# A minibinder against a Paraburkholderia DUF1795 protein

The starting design was a 70-residue minibinder that set three strands and part of a helix against a DUF1795 domain-containing protein from Paraburkholderia. The structures and binding outcomes described here were all predictions, with no measurements behind them.

Target sequence: MTVQYAMDEGSITLPAGYTDRTVNIFVQEPLTDGLSNLQVARDTARHDETLDEYVDRQIGLLKRKIKGLSIKSRETVVLAGCDADGIEIETRYNSNGKSVYQRQCAILLANGKALIFTATNTVPFTSAQLAIWRRMIDTFIPA

Starting design: GEERVDVYPAMWIDEGGALAVAGVIIIRDEDGEPVAVYTFTLPESEDQDDIERALQEQVDAALREFRARQ

Predicted complex (target, then binder):
């Protein structure tokens, strides 16, 4: 079984046995007052795992691996672009003595794959930055 | 030096249950204006201390590369 993998520049065909472990890192250039970054990571949910169960499991693992992780919020959202549920969390932790504020949105796709969108900041997100976040995530349309 | 360095790590759990980290390093001038951007992906680790050490190595490497371009 082969998979055609599409990128902005074109596509390639992958033979059976390859797993896509891509992490997308998007950076605002030039850097202005908006969100400096957006990351997309990929995962696979367990068989019959709901989005709530997936997120709870992920939070549990993060808490065990990151000392002092604080969950600032956890909300179910509807992604406007695809009328599907997502769960957004905002976390805060220290890394090398500096604060990190993390906003993540997880979704489960029909094939059991999970997408995790992440933005991070060195201070709390402003209302304007959260509006930009919302607009970006709401454009997501599954293939 | 006089550069300011902001680090934007994103942390998640990969398919193997390990802590995965990737992100952005922004170097700013003394007025706070961004003058360079670097991206990184760290090796997976079970040990938070190894992750923080690897992250600091990425920051140090980014600063060396930036200073070499000046």
């Amino acid at each position: 079984m082969t998979v055609q993998y599409a990128m902005d520049e074109g596509s390639i065909t992958l033979p059976a046995g390859y797993t896509d472990r891509t992490v997308n890192i998007f950076v605002q250039e030039p850097l202005t007052d908006g969100l400096s970054n957006l990351q997309v990571a990929r995962d696979t949910a367990r068989h019959d795992e709901t989005l709530d169960e997936y997120v709870d499991r992920q939070i549990g693992l993060l808490k065990r691996k990151i000392k002092g992780l604080s969950i600032k919020s956890r909300e179910t959202v509807v992604l406007a672009g695809c009328d599907a549920d997502g769960i957004e969390i905002e976390t805060r932790y220290n890394s090398n003595g500096k604060s990190v504020y993390q906003r993540q949105c997880a979704i489960l796709l029909a094939n059991g794959k999970a997408l995790i969108f992440t933005a991070t900041n060195t201070v709390p997100f402003t209302s304007a930055q959260l509006a930009i976040w919302r607009r970006m995530i709401d454009t997501f349309i599954p293939a | 030096g006089e550069e300011r360095v902001d680090v934007y790590p994103a942390m998640w759990i990969d398919e193997g249950g390990a802590l995965a980290v990737a992100g952005v390093i922004i170097i700013r001038d003394e007025d706070g204006e961004p003058v360079a951007v670097y991206t990184f992906t760290l090796p997976e680790s079970e040990d938070q201390d190894d992750i923080e050490r690897a992250l600091q190595e990425q920051v140090d490497a980014a600063l060396r590369e930036f200073r070499a371009r000046q």

The binder's first strand ran through the site, with backbone hydrogen bonds linking its Y8, P9 and M11 to target T120, Y93, Q102 and Q104. Binder W12 lay on the target's sheet at V23, Q39 and A41, while I13 met a target helix. The second and third strands covered target I25, V27 and L31, and the binder's helix reached the loops bearing target K67 and N96.

Each step made one substitution in the template, the best design up to that point.

## The first strand and the target's sheet

Applied to the starting binder, Y8L was predicted to be neutral for binding. Leucine kept the tyrosine's backbone hydrogen bond to target T120 and its packing against T120, N121 and T122, suggesting that the ring was dispensable. The template retained Y8.

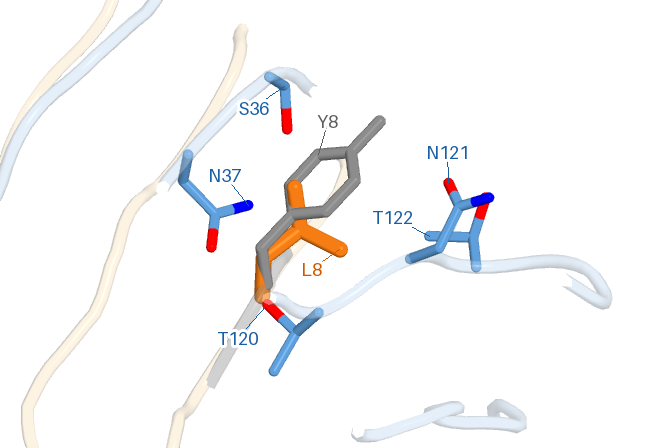
Y8L beside target T120, N121 and T122, with the old side chain gray, the new one orange and target residues blue. In every panel, a dashed line is a polar contact in that particular model; the discussion ignores those that don't recur across predictions.

A10E, compared with the template, produced looser predicted binding and was dropped. Alanine had rested on target T118, whereas glutamate also reached Q39 and T120. Placing a larger, charged group among neutral residues probably cost more than was gained, even with a new salt bridge between binder E44 and target R21.

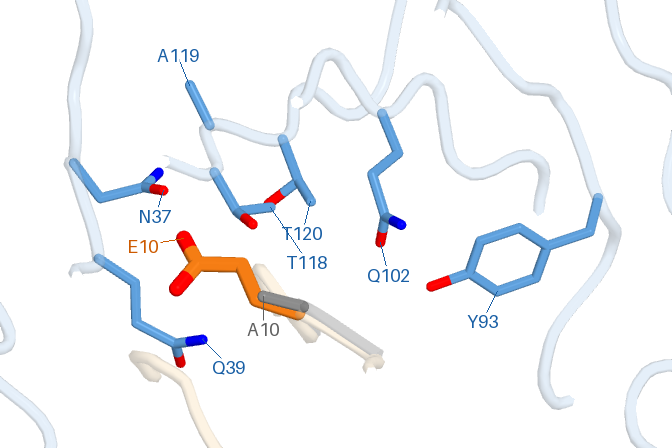
A10E with target Q39, T118 and T120.

The D14V variant was predicted to bind the target better. Both residues only grazed target D43, but the neighboring binder E15 lost its close approach to that like charge, along with a hydrogen bond to target T44. Less repulsion near D43 was a plausible cause, perhaps helped by valine's preference for strands. D14V entered the template.

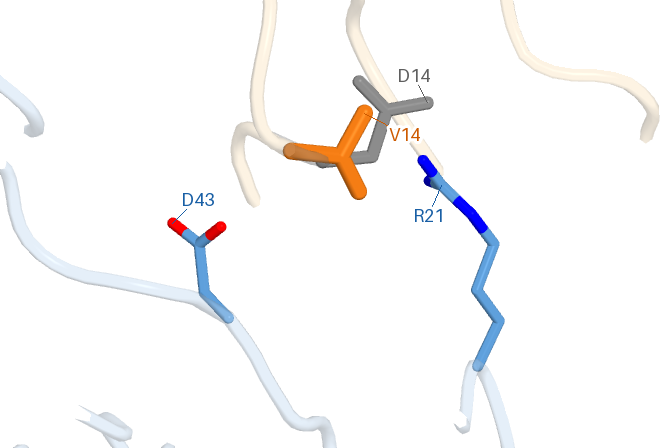
D14V with target R21 and D43.

## The third strand near target I25

T41E, placed in the new template, left predicted binding about where it was. Threonine had brushed target I25, and glutamate brushed V23 and I25, so the charge could presumably stay in water. T41 was retained.

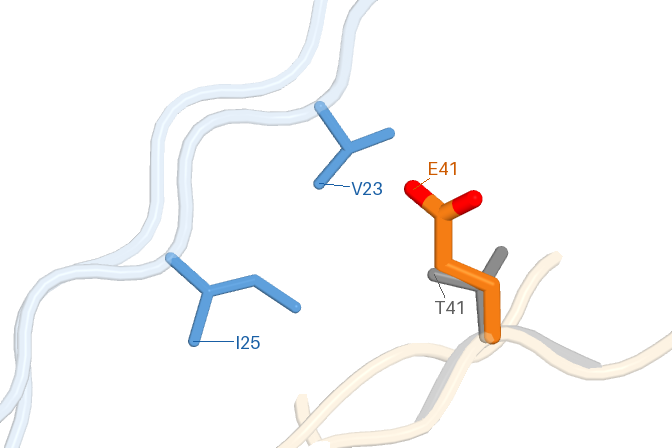
T41E with target V23 and I25.

T41W made the design bind far worse in the prediction and was discarded. Tryptophan exchanged the faint contact with target I25 for an equally faint one with R21. These contacts did not explain so large a loss, though the bulky ring may have been hard to accommodate.

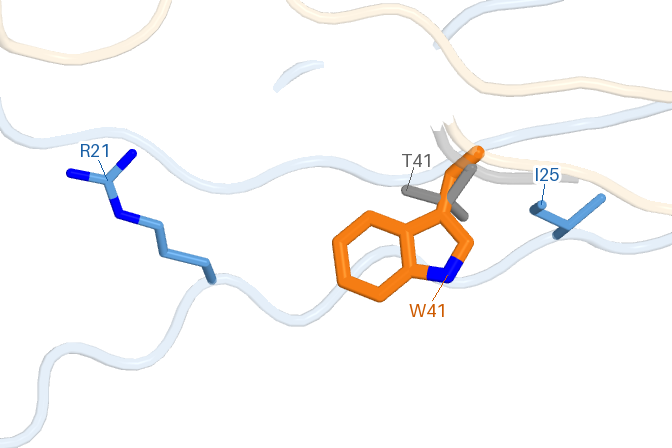
T41W with target R21 and I25.

Applied one position earlier, F40L was predicted to be strongly detrimental to binding. Both side chains only skimmed target I25, and binder A22 and D49 even gained contacts with target I25 and K67, respectively. The phenylalanine, which stayed, may therefore have mattered by supporting the binder's own fold.

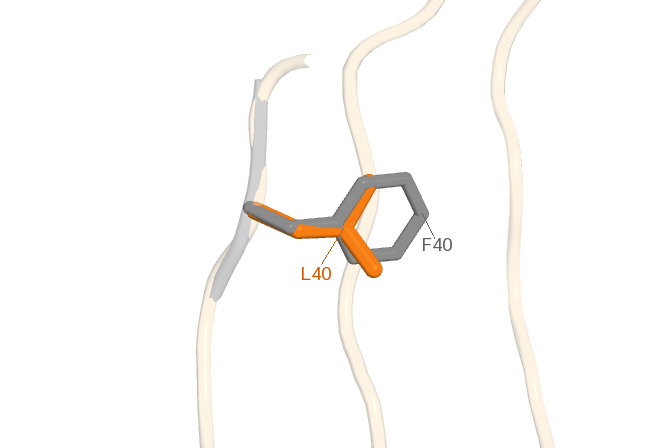
F40L, with no target residue near enough to be drawn.

## The binder's helix and the target's helix

E52P, in the binder's helix, gave looser computed binding than the template and was set aside. Proline preserved a backbone hydrogen bond to target N96 but lost the glutamate's packing against S95 and N96. Binder L55 picked up contact with N96, while binder V5 lost a backbone hydrogen bond to target K98. Lacking an amide hydrogen, proline may also have disturbed the helix.

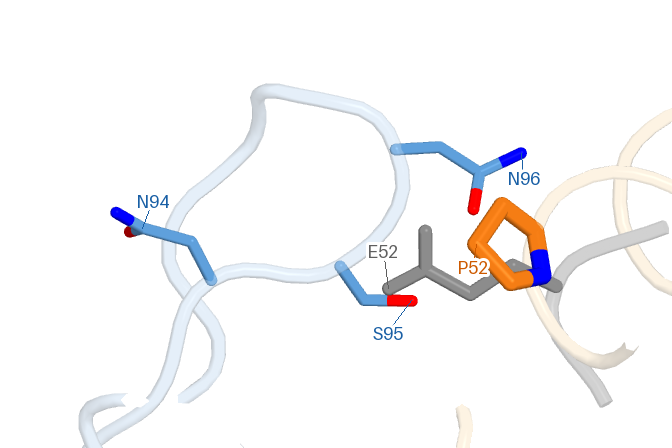
E52P with target N94, S95 and N96.

The I13W variant was expected to bind the target worse. Isoleucine had nestled among Q58, L61, L62 and K65 of the target's helix. Tryptophan hydrogen-bonded to Q58 but no longer touched K65, which also lost its contacts with binder G17 and L19. The large ring seemed to unsettle the surrounding patch, and I13 remained.

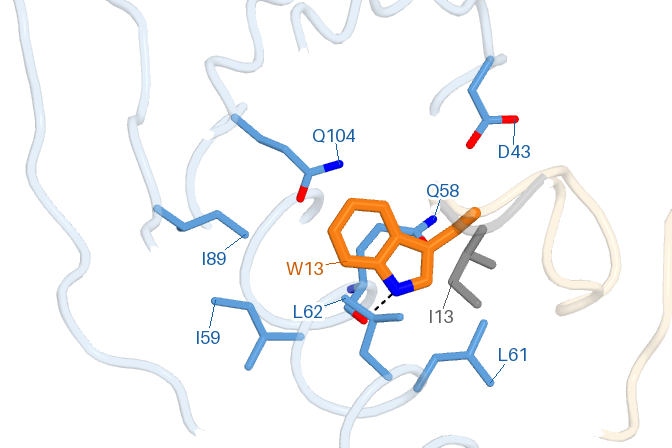
I13W with target Q58, L61 and L62.

## Around target T120 and N37

Placed in the template, Y8T shifted predicted binding unfavorably and was not kept. Threonine gained hydrogen bonds to target N37 and still lay against T120 and N121, but both it and binder D6 lost contact with target T122. Since leucine had reached T122 and been tolerated, threonine was probably too short or too polar.

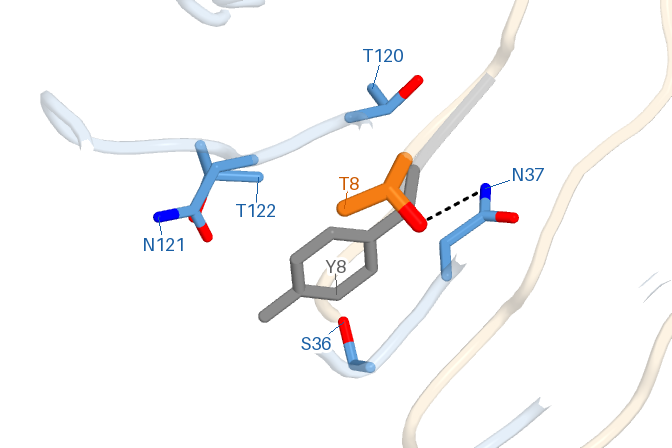
Y8T with target N37, T120, N121 and T122.

P9M made the design a poorer binder in the model. Proline had touched target V100 and formed a backbone hydrogen bond to Y93. Methionine instead leaned on Y93 and made its backbone bond to target T120, while the bond from binder V5 to target K98 disappeared. Proline's rigid ring may have set the strand's path, and it was retained.

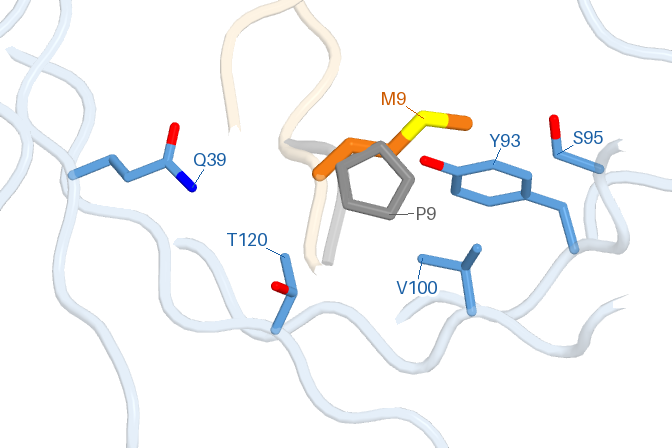
P9M with target Y93, V100 and T120.

Applied to the binder's second strand, V24I was predicted to be beneficial for binding. Valine had contacted target V27, whereas isoleucine settled against S36 and N37, and binder V37 gained contact with target L31. The extra carbon likely filled the space more snugly while preserving the branching that suits a strand. V24I joined D14V in the template.

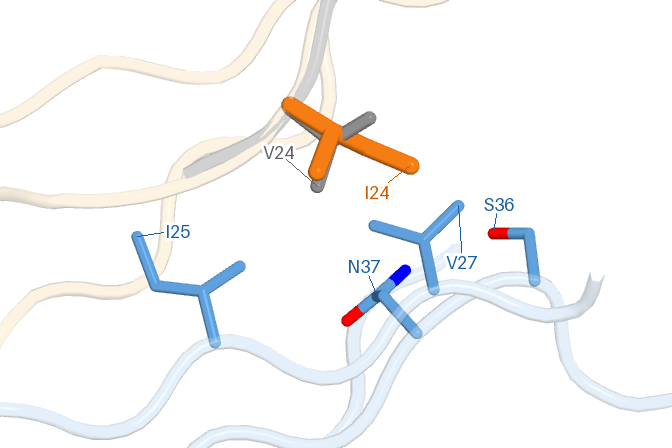
V24I with target V27, S36 and N37.

## The helical patch from target Q58 to K65

I13L, compared with this template, produced roughly equivalent predicted binding. Leucine covered target Q58, L61, L62 and K65 as isoleucine had. Backbone hydrogen bonds from this position to Q58 and from binder P9 to target Y93 were lost, but similar aliphatic packing apparently sufficed. The template kept isoleucine.

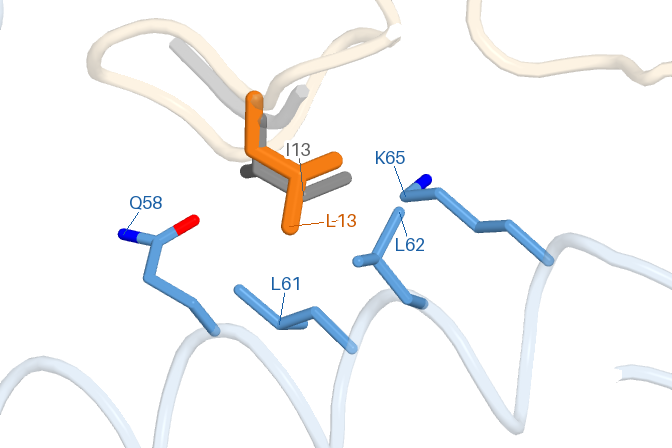
I13L with target Q58, L61, L62 and K65.

The I13H variant was modelled as binding the target worse and was passed over. Histidine held the backbone hydrogen bond to target Q58 but no longer packed against that residue, and binder L19 parted from target K65. A flat, polar ring seemed a poor match for the surface formed by target L61 and L62.

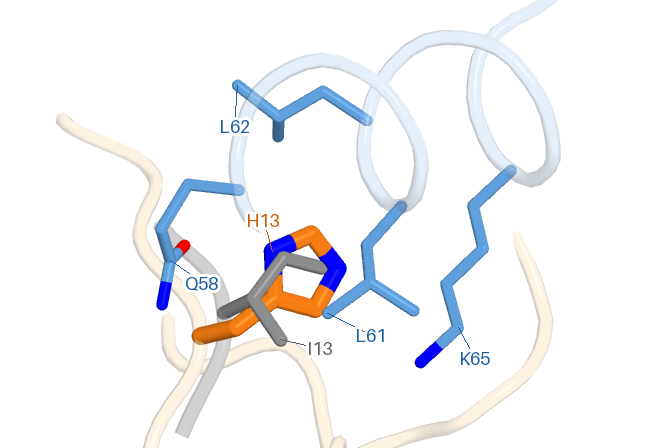
I13H with target Q58, L61, L62 and K65.

I13F, placed in the template, shifted computed binding unfavorably and was not adopted. Phenylalanine also gave up packing against target Q58. Binder L19 lost target K65 and I66, and binder E46 lost its salt bridge to K65. Because a nonpolar ring also fared poorly, shape appeared to matter more here than hydrophobicity alone.

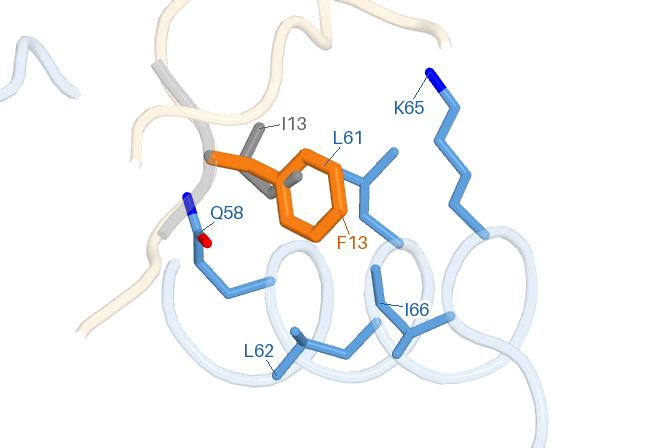
I13F with target Q58, L61, L62, K65 and I66.

## The third strand and the loop before it

With E33T, the design was predicted to bind much as before. Neither glutamate nor threonine made lasting contact with the target from this loop, which probably explained why removing the charge mattered little. E33 stayed.

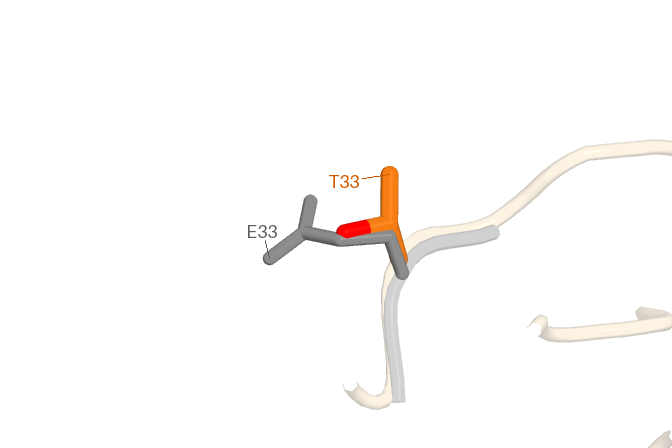
E33T, with no target residue near enough to be drawn.

Applied to the third strand, Y38F was predicted to be neutral for binding. Neither ring engaged the target consistently, and the hydroxyl appeared unnecessary. The template was left unchanged.

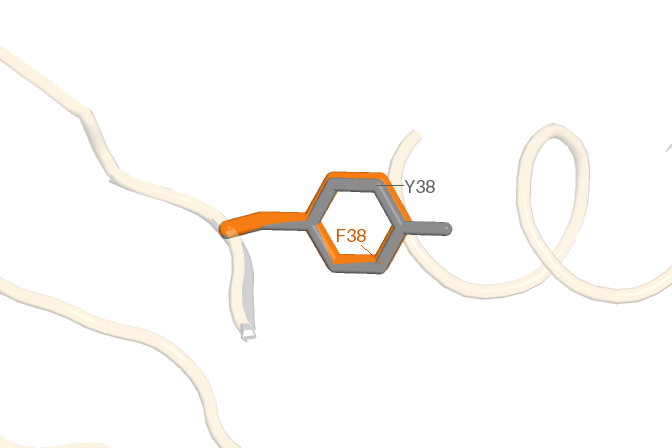
Y38F, with no target residue close enough to appear.

## What the target asked of a binder

The best design was D14V/V24I, which was predicted to bind better than the start and had a confidently modelled interface.

Final design: GEERVDVYPAMWIVEGGALAVAGIIIIRDEDGEPVAVYTFTLPESEDQDDIERALQEQVDAALREFRARQ

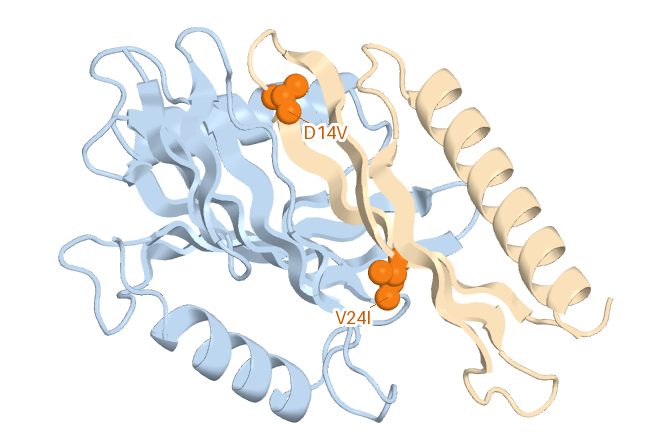
The final complex, with the target pale blue, the binder pale orange and the D14V/V24I side chains as orange spheres.

In the models, binder residues 8 to 13 carried the center of the interface through backbone hydrogen bonds and close packing. The predictions favored tyrosine or leucine at 8 to reach target T122, proline at 9, a small alanine at 10, and isoleucine or leucine at 13 against the target's helix. Binder M11 and W12 made broad contacts, and binder G17, L19 and E46 gathered around target K65, but none of these was varied.

Around that center, the predictions favored uncharged valine at binder position 14 near target D43, isoleucine at 24 against target S36 and N37, and glutamate over proline at 52. They tolerated T41E, E33T and Y38F. They disfavored threonine at 8, methionine at 9, glutamate at 10 and aromatic rings at 13. The largest predicted losses came from F40L and T41W, so positions that scarcely met the target also called for care.